Biochemist: The target is inosine monophosphate cyclohydrolase from Prevotellaceae, possibly just one domain. The binder is a nanobody, numbered sequentially along its chain.

Target: MDKKILKAIYANIVAKDELRPVMNGMYFEEGRCYGSDGHLLVIYKQGSKELAGKIVAQNGETIDGKYPNVDSVVPKEREEYPHRIDLKELYAACVYHSRKPEATSDDRVSIMHKTFMIRSLVKLLAVFSASGELSNAKIYKSSNDRASVVESKLITAIIMPSLHDENVIDKETQEGESIVMSYENLLNDYAFNSWRKPDSKGDLDWVK

Starting nanobody: EVQLVESGGGLVQAGGSLRLSCVASGITLGFGPMAWYRQPPGNERDWVATIIFNDGEYADSVKGRFTVSRDNAKNTLYLQMNSLEPEDTATYYCWDRFRNIWGQGTLVTVSS

Modelled complex:
């Protein structure tokens, strides 16, 4: 198991509050391990015989309880989007947006009739960045499920979209209100206003 | 604003069925922990069912009769109640355990 990938899952995916105690750790099997916060799920396709059957917090402590059946929420179908989505560029654009002084935690992006929290995309794609698989990962949708799947050789991930409303995309909002950007405008804003190259993930420095 | 709104309660004969809905607004329910509780007249709230992902757990008093489910496309939590008994009479509440938010409840009355 790659420690950098595990650290990214613990930092970005695993829940961090008392209301979801079993989700405050990763569940381990012999051939895979996984973490979730109830809106994001990451399955890392490497496991541990030593930790198999255990829920383990980042500090190494075991958490009592039953981890829910992750296979029940992973869509079986993989429907590709009509146009290829460059996840490395999307990650960079989401990180750029999230660091703006005016950004809110509820800002969203609409991609091909699905709307996602920008913060959730940053968290999810950070795991694929840690695995080195952003350029090779693909995002899919399912005809039978709202969930979208982001998948690479090492990782299967699930992201639940927000409710989708075409009428709010790229509309002006009041100060302090969350916004919904189109995919194209998110990428264009990054491309025209970023002072760093797209492959400088999470390493952008600017005054908030 | 984040709200949970229950509906589907009413008067039903013993042995009958009802389906309760809990519609969320302002948030996406996802696959995190949600629950149904009920408050019989003059009593405390009792746990009925919990759903995490698609895994349902049930109080012994409702096992085999009640089913919890969710439809994320409609942002809705459901409680299917079959073989209703007069002891099931209560106000039913949905609870987002992740955010610690309760609905206002829907009344179910089961007549003998």
């Amino acid at each position: 198991m790659d420690k950098k990938i595990l650290k990214a899952i613990y930092a970005n995916i695993v829940a961090k509050d008392e209301l979801r105690p079993v989700m405050n750790g990763m569940y381990f099997e012999e051939g895979r391990c996984y973490g979730s916060d109830g809106h994001l799920l990451v399955i890392y396709k490497q496991g541990s015989k030593e930790l198999a059957g255990k829920i383990v917090a980042q500090n190494g402590e075991t958490i009592d309880g039953k981890y829910p059946n992750v296979d029940s929420v992973v869509p079986k179908e993989r429907e590709e989007y009509p146009h290829r989505i460059d996840l490395k560029e999307l990650y960079a654009a989401c990180v750029y947006h999230s660091r703006k002084p005016e950004a809110t935690s509820d800002d969203r992006v609409s991609i091909m009739h699905k709307t996602f929290m920008i913060r959730s995309l940053v968290k999810l794609l950070a795991v694929f960045s840690a695995s080195g698989e952003l350029s090779n990962a693909k995002i899919y949708k399912s005809s039978n499920d709202r969930a979208s799947v982001v998948e690479s050789k090492l990782i299967t991930a699930i992201i639940m979209p927000s409710l989708h409303d075409e009428n709010v995309i790229d509309k002006e909002t009041q100060e302090g209100e969350s916004i919904v950007m189109s995919y194209e405008n998110l990428l264009n804003d990054y491309a025209f206003n970023s002072w760093r190259k797209p492959d400088s993930k999470g390493d952008l420095d600017w005054v908030k | 604003e984040v709200q949970l709104v229950e509906s589907g309660g009413g008067l039903v004969q013993a042995g009958g069925s009802l389906r309760l809905s809990c519609v969320a607004s302002g948030i996406t329910l996802g696959f995190g922990p949600m629950a149904w509780y009920r408050q019989p007249p003059g009593n405390e709230r009792d746990w009925v069912a919990t759903i995490i992902f698609n895994d349902g757990e049930y109080a012994d008093s409702v096992k085999g009769r009640f089913t919890v489910s969710r439809d994320n496309a409609k942002n809705t939590l459901y409680l299917q109640m079959n073989s209703l008994e007069p002891e099931d009479t209560a106000t039913y509440y949905c609870w987002d355990r992740f955010r610690n938010i309760w609905g206002q409840g829907t009344l179910v009355t089961v007549s003998s």

Where does it sit?

Structural biologist: On a site combining helix residues such as Met23 and Val73, strand residues such as Leu41, and loops around Arg20, His39, Pro68 and Met160. Every structure and outcome here is a model's prediction, untested by experiment.

Biochemist: Take L29K+F98Y+N100A. The binder's Leu29 in CDR1 grazes target Gly38 and His39. In CDR3, Phe98 grazes target Asp17 and Asp37, while Asn100 has no stable partner. How does this design compare with the start?

Structural biologist: Its predicted affinity falls short. Tyr98 rests against target His39, but Lys29 makes only glancing contacts and Ala100 nothing lasting. That doesn't explain the loss.

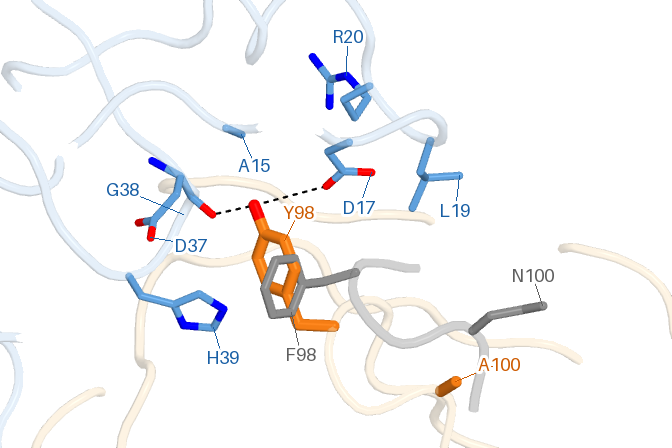
F98Y+N100A near target Asp17, Asp37 and His39, with old side chains gray, new ones orange and target residues blue. Dashes in these pictures mark polar contacts in a single prediction; the discussion ignores those that don't recur across predictions.

Biochemist: Arg99 in CDR3 brushes target His39. What is the impact of R99H?

Structural biologist: Positive, the model predicts, so this becomes the current lead. His99 also only brushes that histidine, but the binder's Arg97 gains a salt bridge to target Asp17. The benefit may be indirect.

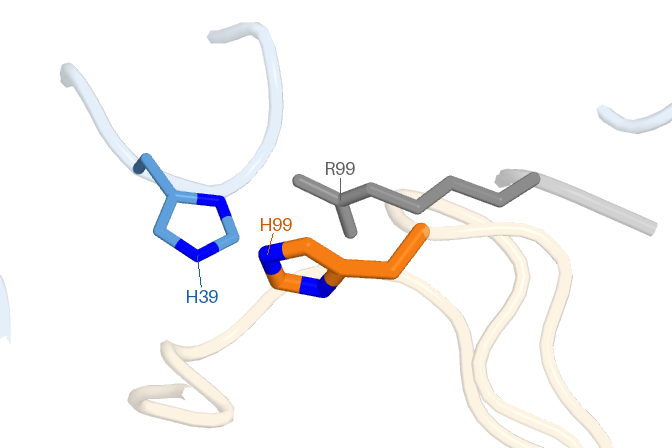
R99H beside target His39.

Biochemist: Phe53 in CDR2 nestles among target Met23, Ser36, Tyr67, Pro68, Asn69, Val70 and Val73. Is binding better after F53L?

Structural biologist: No, it is predicted to be far worse, with no reliable placement of the nanobody. Leucine is hydrophobic too, but probably cannot replace a flat ring in this pocket.

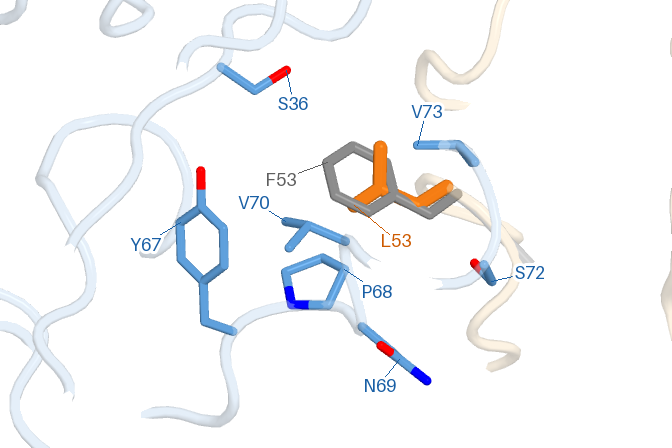
F53L among target Tyr67, Pro68, Val70 and Val73.

Biochemist: Beside that pocket, the binder's Asn54 hydrogen-bonds to target Ser72, and Asp55 lies against target Pro68 and bonds to Asn69's backbone. How does F53R+N54T+D55L compare?

Structural biologist: Far below the current lead in modelled affinity, and its position is uncertain. Burying arginine's charge and disturbing those hydrogen bonds could each contribute.

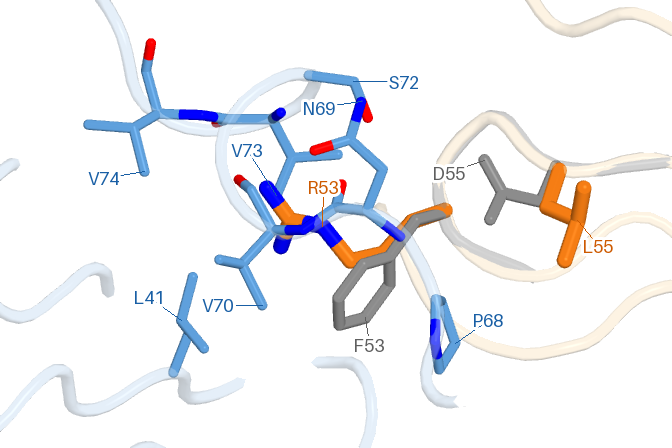
F53R+D55L, overlaid on the earlier design's pose, near target Pro68, Asn69 and Val73.

Biochemist: In CDR1, Leu29 and Gly30 skim the target. Phe31 contacts target Gly38, His39, Leu40, Leu41, Val73, Ile158 and Met160, with a backbone hydrogen bond to Gly38. What does L29Q+G30Y+F31D do?

Structural biologist: The expected effect is strongly negative, and no convincing complex emerges. Aspartate probably suits that largely hydrophobic patch poorly, though the other changes may share the blame.

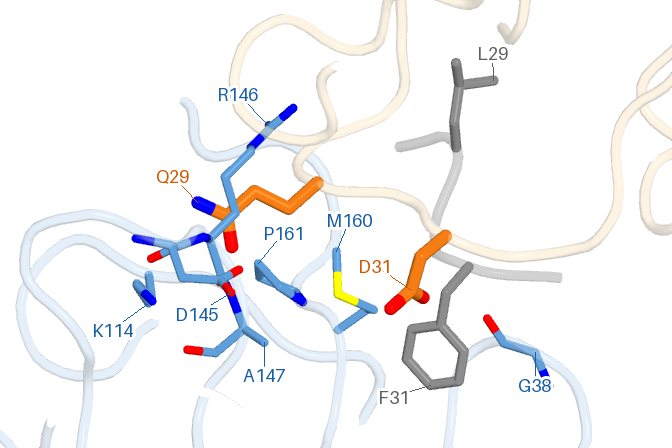
F31D+L29Q, overlaid on the earlier design's pose, near target Gly38, Arg146 and Met160.

Biochemist: Thr28 in CDR1 hydrogen-bonds to target Pro161's backbone, Phe53 occupies its pocket, and Arg97 pairs with target Asp17 and touches Leu19. Does T28V+F53A+R97K bind better?

Structural biologist: No, worse by prediction. Val28 trades the hydrogen bond for packing against target Arg146, Ser162 and Leu163, while Ala53 and Lys97 hardly reach their neighbours. These losses plausibly add up, though the contacts don't explain why the drop is milder than with F53L.

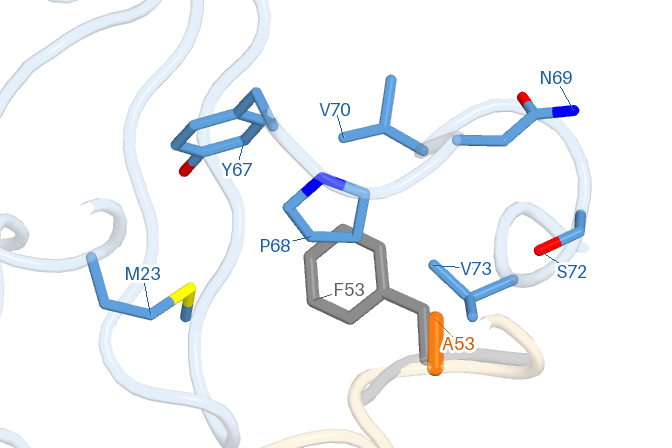
F53A among target Met23, Pro68, Val70 and Val73.

Biochemist: How does D55E compare, given the binder aspartate's contacts with target Pro68 and Asn69?

Structural biologist: It trails the current lead in computed affinity. Glu55 keeps both contacts, so the cause is unclear; a longer side chain may pay more to hold the same hydrogen bond.

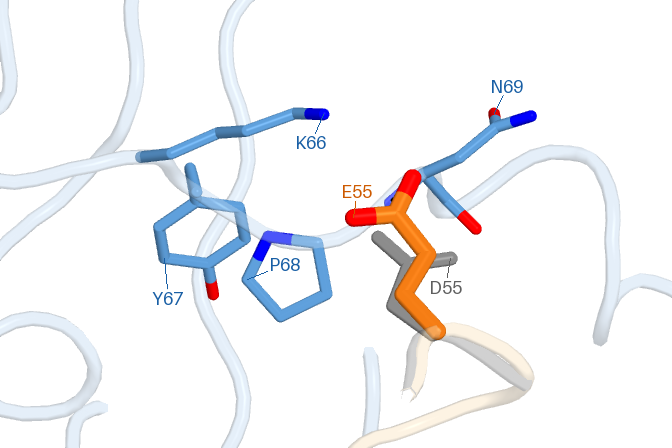
D55E beside target Pro68 and Asn69.

Biochemist: The binder's Gly30 skims target Gly38, His39 and Met160, Pro33 in CDR1 leans on target Arg20, and Phe98 now leans on target His39. What is the effect of G30W+P33D+F98D?

Structural biologist: Strongly negative, in the model. Trp30 meets target Met160, Asp33 touches Arg20 without a salt bridge, and Asp98 hydrogen-bonds to His39. However, the binder's Phe31 loses its backbone bond to Gly38, and Phe53 loses target Tyr67. Perhaps bulk at position 30 distorts CDR1.

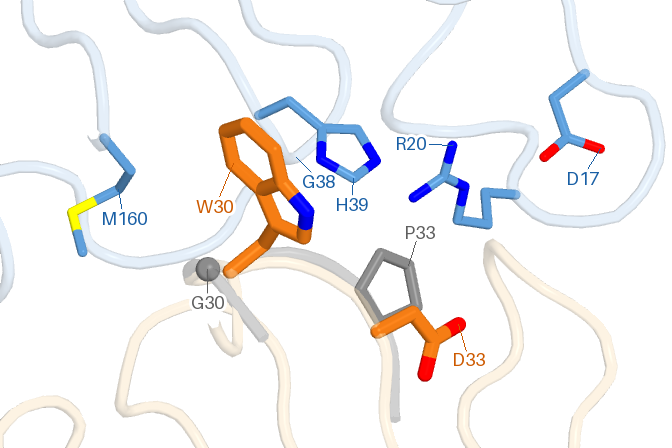
G30W+P33D near target Arg20, His39 and Met160.

Biochemist: Ile27 in CDR1 grazes target Leu163, with Gly30 and Phe98 as before. Does I27E+G30L+F98Y improve binding?

Structural biologist: No, the prediction is weaker binding. Glu27 gains a salt bridge to target Arg108 and touches Ser162, Leu30 meets Met160, and Tyr98 stays against His39. The binder's Phe53 again loses Tyr67. Giving up glycine's flexibility might outweigh the gains, but nothing isolates that.

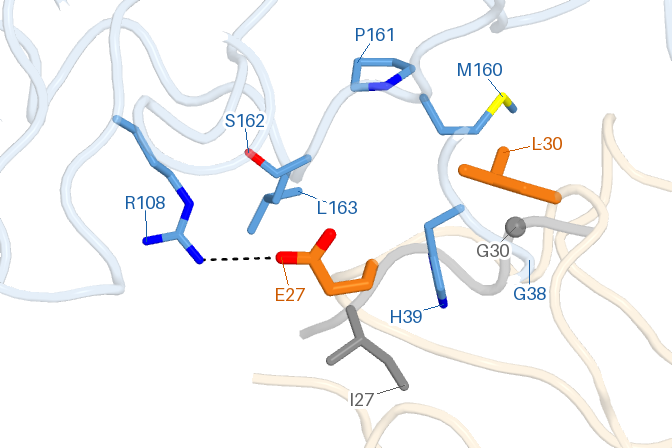
I27E+G30L near target Arg108, Met160 and Ser162.

Biochemist: The binder's Pro33 lies against target Arg20, Arg97 against Asp17 and Leu19, and Phe98 against His39. How does P33E+R97N+F98K compare?

Structural biologist: It outperforms the current lead in predicted affinity and replaces it, keeping R99H. Glu33 forms a salt bridge with target Arg20, Asn97 gives up the Asp17 bridge but hydrogen-bonds to Glu18, and Lys98 hydrogen-bonds to His39. Glutamate may reach where aspartate didn't, though the credit belongs to the set.

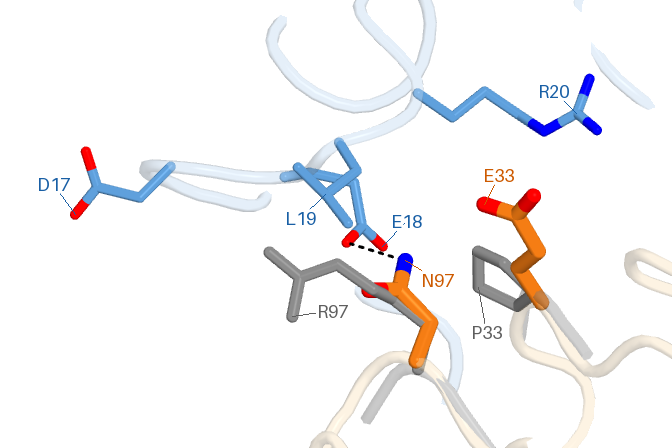
R97N+P33E near target Asp17, Glu18 and Arg20.

Biochemist: Gly26 in CDR1 brushes target Leu163, Gly30 skims the surface, and Phe31 covers its hydrophobic patch. What impact has G26A+G30A+F31L?

Structural biologist: Negative, according to the model. Ala26 changes little and Ala30 meets target Met160, but Leu31 loses Leu40, Leu41, Met160 and the backbone bond to Gly38. Poorer coverage of the patch is a plausible cause.

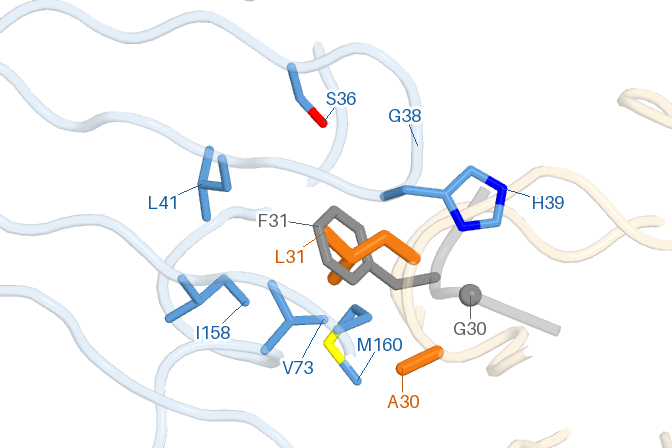
F31L+G30A near target Gly38, Leu41, Val73 and Met160.

Biochemist: Phe31 meets that patch through both ring and backbone. Is F31P an improvement?

Structural biologist: No, predicted binding is far worse, with no dependable pose. Proline lacks the ring's reach and a backbone NH, and it constrains the loop, so both packing and the bond to target Gly38 probably suffer.

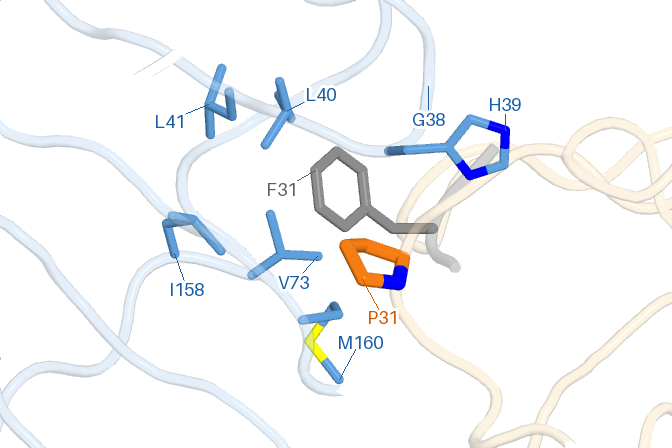
F31P near target Gly38, Leu40, Leu41 and Met160.

Biochemist: In the current lead, Phe53 touches target Met23, Ser36, Pro68, Asn69, Val70 and Val73. How does F53W measure up?

Structural biologist: Its computed affinity falls far short. Trp53 keeps those contacts and adds target Leu41 and Tyr67, but the binder's Phe31 loses Leu40. The larger ring may crowd the pocket and shift the adjoining CDR1.

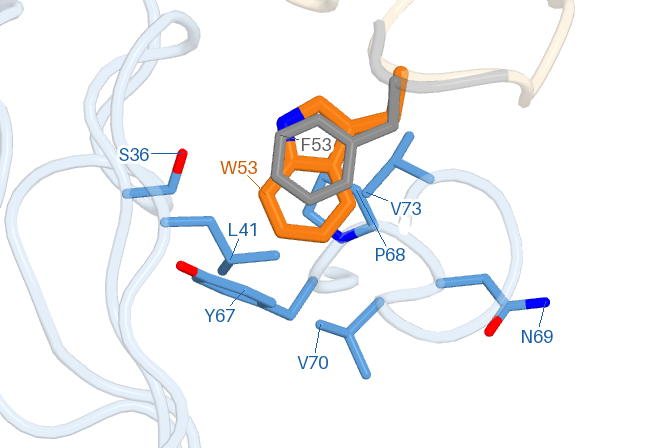
F53W among target Leu41, Tyr67, Pro68 and Val73.

Biochemist: Ile52 in CDR2 rests on target Arg20, Met23 and Pro68, with Phe31 and Phe53 seated as before. What about F31N+I52L+F53N?

Structural biologist: The predicted impact is severely negative, and the model cannot settle on a pose. Small polar amides probably cannot replace the rings on these hydrophobic surfaces; Leu52's share is unknown.

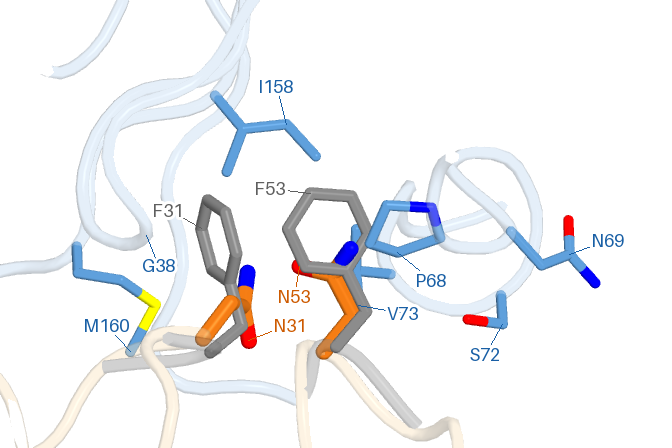
F53N+F31N, overlaid on the earlier design's pose, near target Pro68, Val73 and Met160.

Biochemist: The binder's Gly26 just reaches target Leu163. Is binding better after G26N?

Structural biologist: Not better; essentially unchanged in the prediction, so the current lead stays. Asn26 makes the same faint contact, suggesting a tolerant, peripheral position.

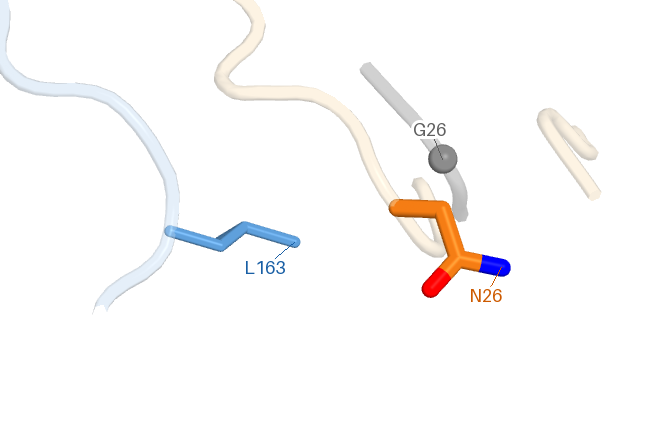
G26N beside target Leu163.

Biochemist: How does F53I compare, replacing the binder's ring in the pocket lined by target Met23, Pro68 and Val73?

Structural biologist: Far below the current lead in expected affinity. Ile53 retains only target Pro68, Val70 and Val73. The binder's Asn54 gains a hydrogen bond to Ser72, but Thr28 loses one to His39. A branched side chain apparently fills the pocket poorly.

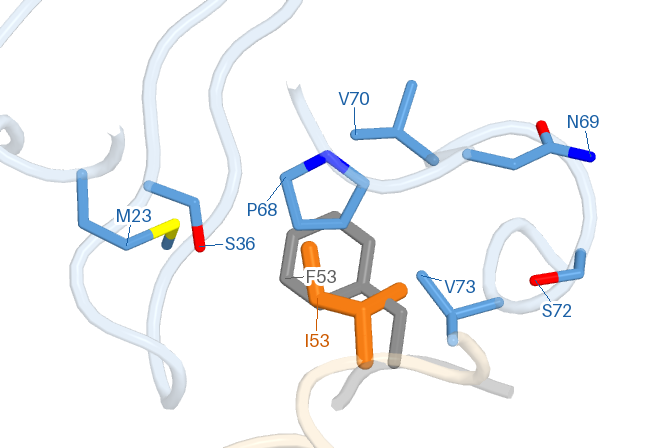
F53I among target Met23, Pro68, Val70 and Val73.

Biochemist: Which design is best overall?

Structural biologist: The one carrying P33E+R97N+F98K+R99H. It is predicted to bind far better than the start, with moderate confidence in the interface.

Its sequence: EVQLVESGGGLVQAGGSLRLSCVASGITLGFGEMAWYRQPPGNERDWVATIIFNDGEYADSVKGRFTVSRDNAKNTLYLQMNSLEPEDTATYYCWDNKHNIWGQGTLVTVSS

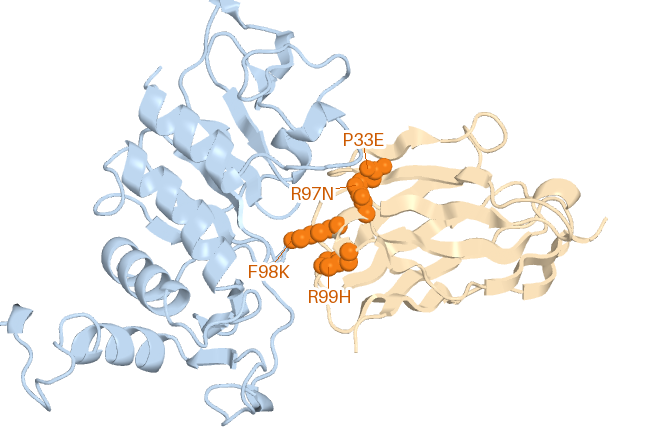
The final complex, with the target pale blue, the binder pale orange and side chains that differ from the start as orange spheres.

Biochemist: So what does this target want?

Structural biologist: The predictions favor phenylalanine at binder positions 31 and 53, one over target Leu40, Leu41 and Met160, the other among Met23, Pro68 and Val70. Binder Ile52 and Trp95 add packing, while hydrogen bonds come from Thr28, Asn54, Asp55 and the backbone at 31 and 32.

Around that core, they favor acidic Glu33 and Glu57 facing target Arg20, polar Asn97 and Lys98 facing target Glu18 and His39, and histidine at binder position 99. They argue against replacing either phenylalanine, lengthening Asp55 and, more tentatively, enlarging Gly30. Extra contacts alone don't ensure better predicted binding.